# Nanobody variants against a halobacterial Amphi-Trp domain-containing protein

The target is an Amphi-Trp domain-containing protein from Halobacteria, or possibly one domain of it.

Target sequence: MVEDRTTDGKRIAQLLSSEVSSREDSGLDGLEVVNADADVEPSADGELAYEIAFREDGDETTDGDDGDAVLAEVYVHDERVRVEFRERVDAAADAAEEVGLRVRPKAVRPPRTLVFVEDGAEVKRATDVFVAVL

Starting nanobody, numbered sequentially rather than by an antibody scheme: QVQLVESGGALVQPGGSLRLSCAASGRTSSIFGMRWYRQAPGKEREWVAYIDVILKFTLYEDSVKGRFTISRDDARNTVYLQMNSLKPEDTAVYYCAANANYRGRRITYWGQGTQVTVSS

In silico complex, binder last:
């Protein structure tokens, strides 16, 4: 309950990381948290806290080349999290709208979808977006 | 590939304190989070506390928040659960678990448990 009411962007990102990293069902075991900055300080423009990437499943395409494909970047603002999907962008937008999260397109090339997580109660719905795009 | 050994379980009086340890060995560099669970007789196992190794934050189940503290000694690959203001309802076998990355999969390793009894 207390965690559901937090609007601290850094805490929301921590809660989201925990949900994505720990849920045993729904295919999330194929994702991992990478490029994390435990000391990130939120800002009005958003600071990158971590990325969520597709986990390499032992496919050795080039002699130990282990580049992870980034599904989404997670930015911390003072009172919210912005999840910026780089892959599966249309699916992410559809899923986020279905679960009632605020969504905005980012008109760049290639296009991106911004999903906002504005309190702790929205973390589980944001996790459902990750499930839906798998 | 990861072995977990809990220790520190004991009989303690209500209001007392106890510190549990969970030593990890093997491929410990793959661990991204560690958890404590407990199981009382006739009840389902329940989560108690979590410490994230990567983002370095902690989470607690509501009934233990403010009384229990999870911490980690990175150099020794050991996680602790400091339990204060113990109550009879805290009586359980306490299990340590480690969440790890392994070859494209997420794996959870479990310890064998340590008994905590809170009784007069």

All structures and binding effects are computational predictions, and none rests on experimental measurement.

## CDR2 and CDR3 along the target's helical face

The first trial takes the starting design as the reference and introduces Tyr50→Thr and Arg105→Tyr. The binder's Tyr50 grazes target Ser18, while its Arg105 lightly contacts target Asp29 and Arg55. Together the mutations are predicted to impair binding severely. The variant has no reliable pose, so contacts cannot show which change is responsible.

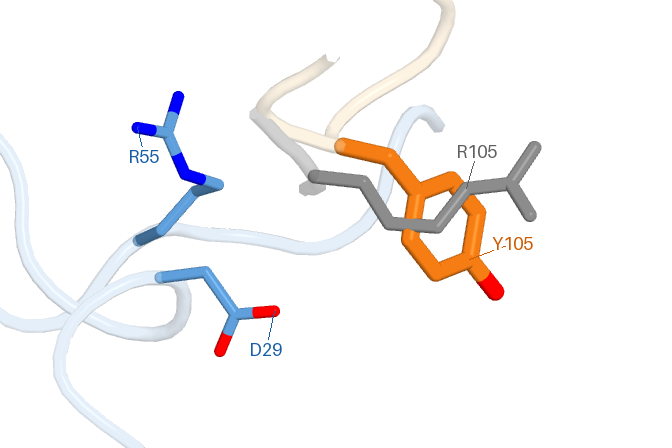
Arg105→Tyr near target Asp29 and Arg55, with the old side chain in gray, the new one in orange and target residues in blue. Each close-up shows one of several predicted models, with close polar atoms joined by dashes; the text counts only contacts that most of the models share.

The second trial combines Lys56→Ile and Phe57→Gln in CDR2, where the lysine rests against target Ala38 and the phenylalanine against target Gln14 and Ser18. The pair is expected to weaken the complex greatly. No dependable binding geometry emerges, perhaps because a flexible amide cannot cover the helix as an aromatic ring does, although the loss of the lysine may also matter.

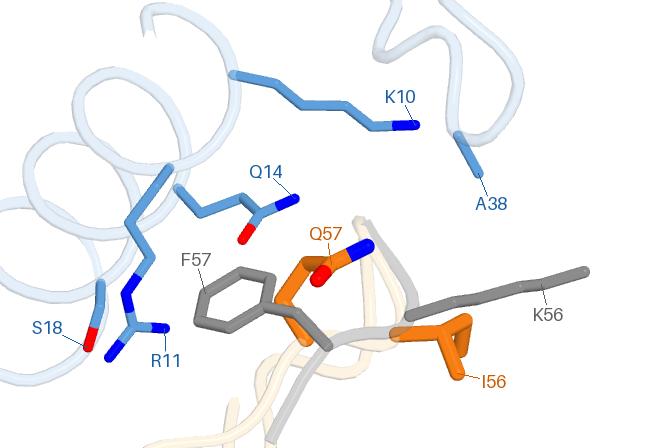
Phe57→Gln and Lys56→Ile with target Lys10, Arg11, Gln14, Ser18 and Ala38.

In the third trial, Phe57→Asn replaces the same ring, and Asn101→His replaces a CDR3 residue that hydrogen-bonds to target Arg55. The variant shows far poorer predicted binding and cannot be placed with confidence. Lost packing on the helix is again plausible, but cannot be separated from the change in CDR3.

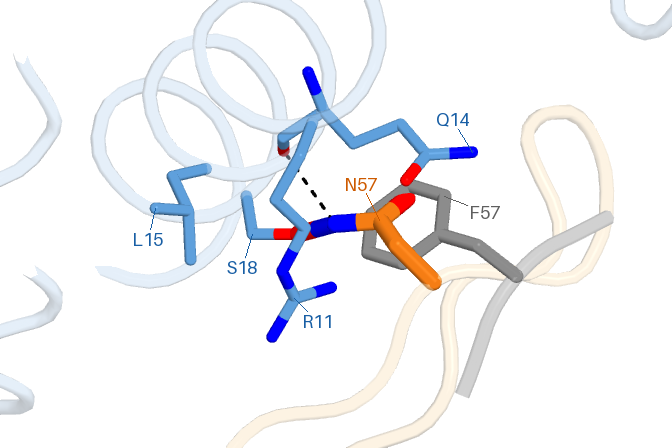
Phe57→Asn with target Arg11, Gln14, Leu15 and Ser18.

The fourth trial pairs Thr58→Val with Arg106→Trp. The threonine's backbone hydrogen-bonds to target Arg11. The binder's Arg106 hydrogen-bonds to the backbone of target Ser21 and Arg23 and lies against target Ser21, Ser22 and Asp29. The computed consequence is that binding worsens sharply, leaving no trustworthy pose. An indole probably cannot reproduce the hydrogen bonding of arginine's guanidinium group.

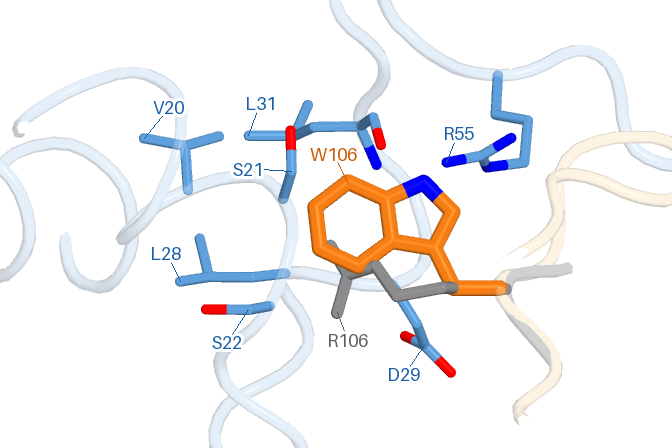
Arg106→Trp, overlaid on the reference pose, with target residues including Ser21, Ser22 and Asp29.

The fifth trial alters that arginine through Arg106→Tyr and adds Gly104→Arg, at a glycine that shares a backbone-to-backbone hydrogen bond with target Glu56. This variant is predicted to bind much worse, and its placement is uncertain. Tyrosine lacks arginine's charge, and a side chain at binder position 104 may disfavor a loop conformation open to glycine.

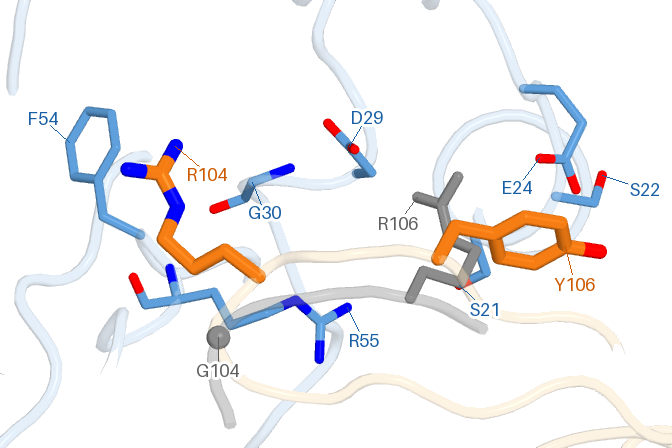
Arg106→Tyr and Gly104→Arg, overlaid on the reference pose, near target Ser21, Glu24, Asp29 and Arg55.

The sixth trial introduces Thr58→Gln, at the backbone link to target Arg11, and Leu59→Trp, at a leucine that brushes target Arg11, Leu15 and Ser18. These mutations are predicted to impair binding heavily. No convincing complex results; one possibility is that the larger side chains crowd the approach of CDR2 to the helix.

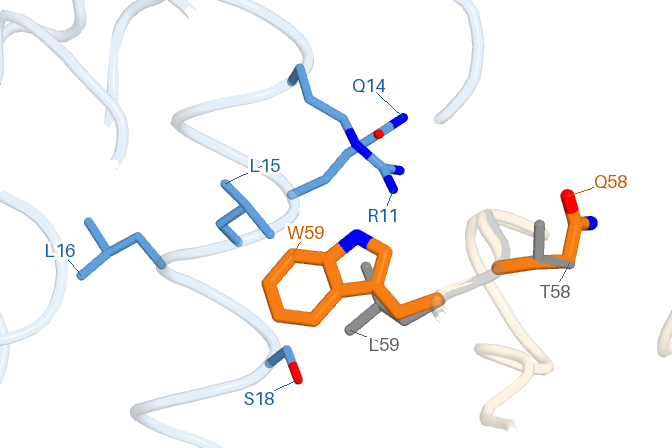
Leu59→Trp and Thr58→Gln, overlaid on the reference pose, near target Arg11, Gln14, Leu15 and Ser18.

## The target loops and the surface around Ser21 and Ser22

The seventh trial makes Ile54→Phe and Arg103→Asp. The isoleucine only skims target Ala36 and Ala38, as the arginine does target Glu56, Asp57 and Gly58. The complex is expected to be much weaker, and its geometry is unresolved. Aspartate may be repelled by that acidic stretch, or the rigid phenyl ring may fit poorly.

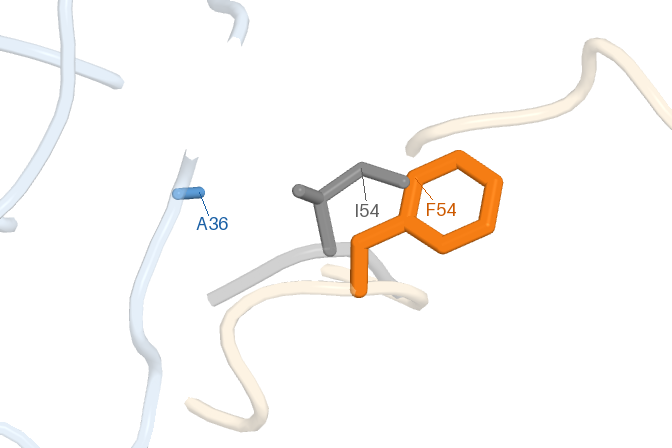
Ile54→Phe, overlaid on the reference pose, beside target Ala36.

In the eighth trial, Arg103→Lys keeps a positive charge beside the acidic stretch, while Arg106→Ser shortens the side chain that reaches the backbone of target Ser21 and Arg23. The variant shows far poorer modelled binding, with no secure pose. Serine's short reach is the likelier cause, although the conservative lysine mutation is not tested alone.

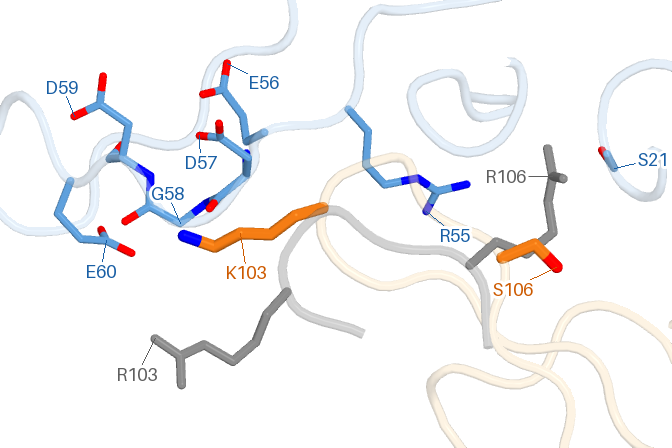
Arg106→Ser and Arg103→Lys, overlaid on the reference pose, with target Ser21 and Arg55 through Glu60.

The ninth trial introduces Gly33→Ala in CDR1 and Asn99→Leu in CDR3, where neither original residue makes lasting contact with the target. The predicted consequence is that binding improves. Leu99 now meets target Ser22 and the binder's Tyr50 settles against target Ser18, while Ala33 makes no steady contact. The leucine may add packing and the alanine may stiffen CDR1, but their shares are unknown. Both are carried into the new reference.

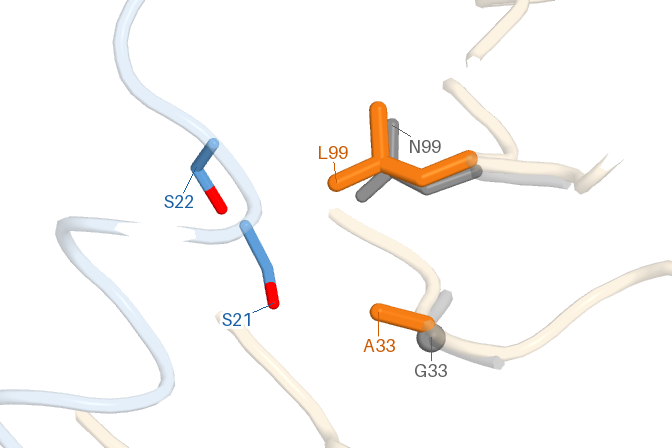
Asn99→Leu and Gly33→Ala with target Ser21 and Ser22.

The tenth trial applies Phe57→Ile and Arg106→His. In the reference, the phenylalanine still covers target Gln14 and Ser18, and the arginine supplements its earlier contacts with a salt bridge to target Glu24. This variant is computed to bind much worse, and no reliable pose is found. Histidine is shorter than arginine and mostly neutral, and isoleucine lacks a flat aromatic face, so either could account for the loss.

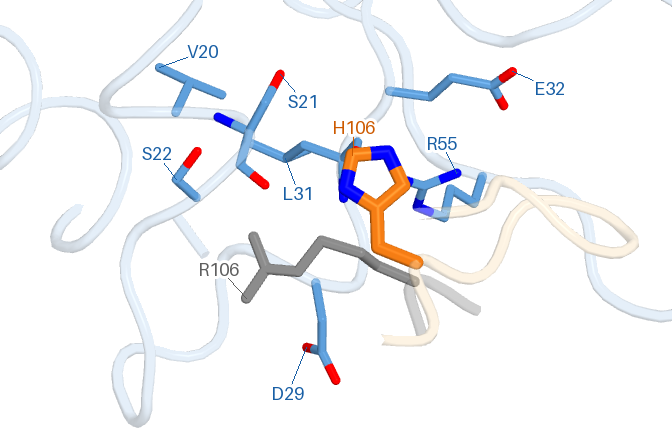
Arg106→His, overlaid on the reference pose, with target residues including Ser21, Ser22 and Asp29.

## The target strand from Leu31 to Val33

The eleventh trial combines Ile54→Leu, at the light contact with target Ala36 and Ala38, and Ile107→Val, at a residue with no steady target partner. The pair is predicted to improve binding. Leu54 now packs against target Val33, whereas Val107 gains no lasting contact. Moving the branch point outward may let leucine reach this hydrophobic strand residue without phenylalanine's bulk, though an indirect effect of the valine remains possible. The variant becomes the reference.

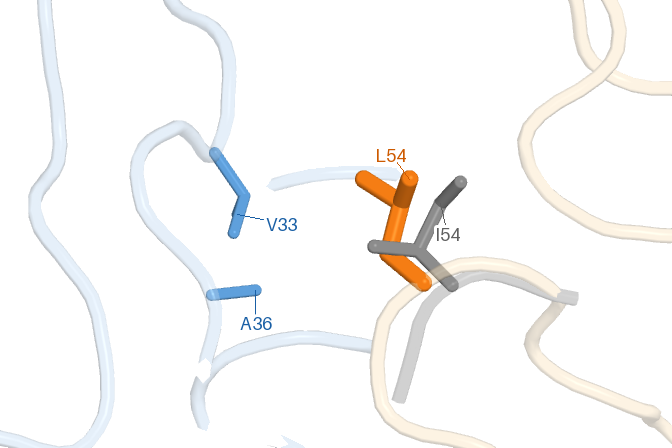
Ile54→Leu with target Val33 and Ala36.

The twelfth trial makes Val53→Leu, at a residue without persistent target contact, and Asn101→Arg, at the hydrogen bond to target Arg55. These mutations are expected to strengthen the complex. Arg101 hydrogen-bonds to the backbone of target Leu31 and lies along target Glu32, while Leu53 acquires no steady partner. Target Ser22 gains a hydrogen bond from the binder's Arg35 and loses its packing with the binder's Arg106. Arginine's length and charge plausibly suit this acidic part of the strand better than asparagine or histidine, although the mutation is not isolated. Both changes enter the reference.

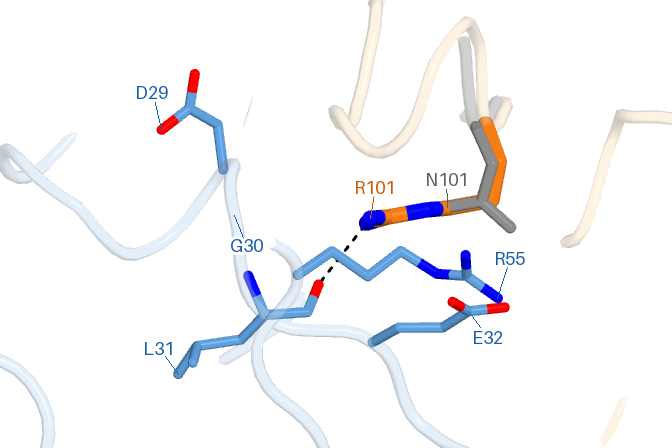
Asn101→Arg with target Asp29, Gly30, Leu31, Glu32 and Arg55.

## Nonpolar contacts of CDR1 and CDR2

The thirteenth trial introduces Phe32→Thr and Leu99→Thr. The phenylalanine sits against target Ser21, and the leucine by now only grazes target Ser21 and Ser22. The variant shows far poorer predicted binding. Thr32 has no steady contact, and Thr99 just reaches target Ser21. The binder's Arg106 gains hydrogen bonds to the backbone of target Val20, Leu28 and Leu31 but loses its salt bridge with target Glu24. The added bonds apparently cannot offset the lost packing and charge pairing, and the reference stands.

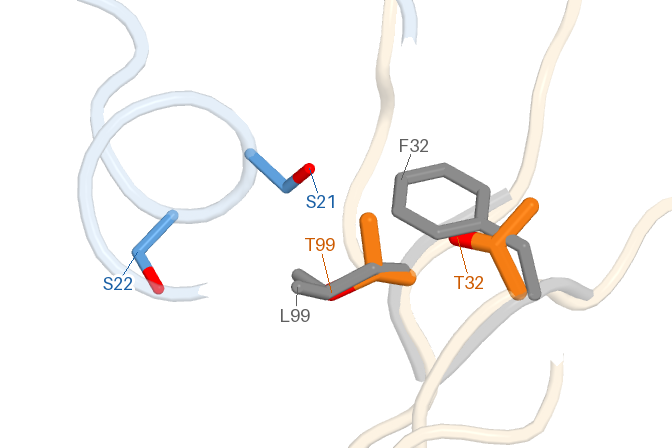
Leu99→Thr and Phe32→Thr with target Ser21 and Ser22.

The fourteenth trial pairs Leu55→Tyr with Thr108→Arg. The leucine nestles against the target's Ala36 and Tyr50, and the threonine lightly contacts target Glu24. The modelled consequence is a large loss of binding, with no credible pose. Tyrosine may be too large or polar for the leucine's site, though the new arginine could also disturb CDR3.

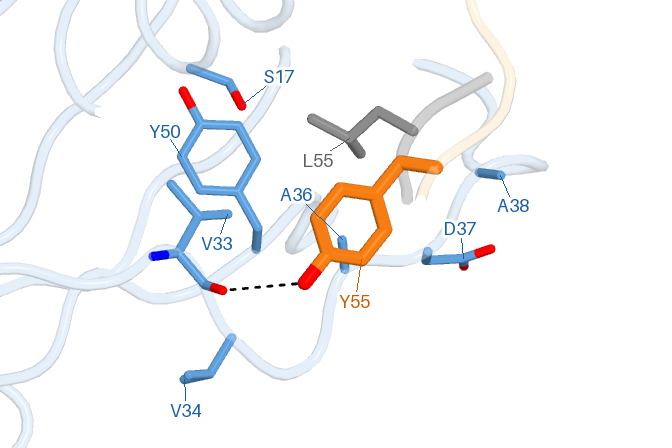
Leu55→Tyr with target residues including Val33, Ala36, Ala38 and Tyr50.

The fifteenth trial combines Asp52→Asn, at a marginal contact with target Ser17, and Leu54→Ile, which reverts the residue lying against target Val33. This variant is predicted to bind much worse and cannot be positioned reliably. Earlier references hold a pose with isoleucine here, which suggests that neutralizing the aspartate contributes, although its sparse contacts do not explain why.

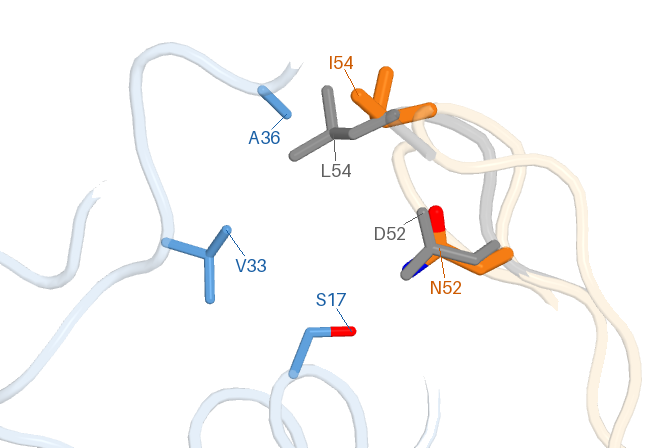
Leu54→Ile and Asp52→Asn with target Ser17, Val33 and Ala36.

## The interface as a whole

The best design is the variant from the twelfth trial, which carries Gly33→Ala, Val53→Leu, Ile54→Leu, Asn99→Leu, Asn101→Arg and Ile107→Val. It is predicted to bind far better than the starting design, and its interface is modelled with confidence.

Final sequence: QVQLVESGGALVQPGGSLRLSCAASGRTSSIFAMRWYRQAPGKEREWVAYIDLLLKFTLYEDSVKGRFTISRDDARNTVYLQMNSLKPEDTAVYYCAALARYRGRRVTYWGQGTQVTVSS

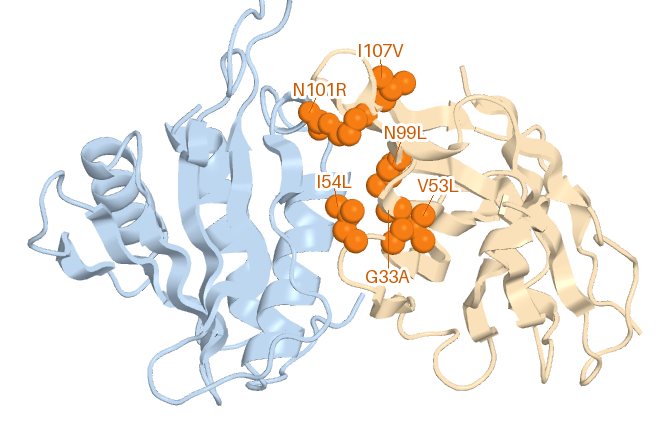
The final complex, with the target in pale blue, the binder in pale orange and side chains that differ from the start as orange spheres.

Along the target's helical face, the predictions favor aromatic and aliphatic cover. The binder's Phe32 lies on target Ser21, its Tyr50 on target Ser18, its Phe57 on target Gln14 and Ser18, and its Leu59 on target Leu15. Hydrogen bonds link binder Arg35 to target Ser22 and the backbone of binder Thr58 to target Arg11. Nearby, leucines are favored at binder positions 54 and 55, against target Val33, Ala36 and Tyr50, with binder Lys56 resting on target Ala38.

In CDR3, the predictions favor long, positive side chains facing acidic residues and exposed backbone. The binder's Arg101 engages target Leu31 and Glu32, its Arg105 forms a salt bridge with target Asp29, and its Arg106 pairs with target Glu24 while hydrogen-bonding to the backbone of target Ser21, Arg23 and Asp29.

In the binder, the predictions disfavor replacing Arg106 or Phe57, shrinking Phe32 or Tyr50, placing aromatic bulk at positions 54, 55 or 59, and introducing an acid at position 103. They also counsel keeping Asp52 and Gly104. Because every trial changes two residues, each of these preferences is an inference from paired mutations.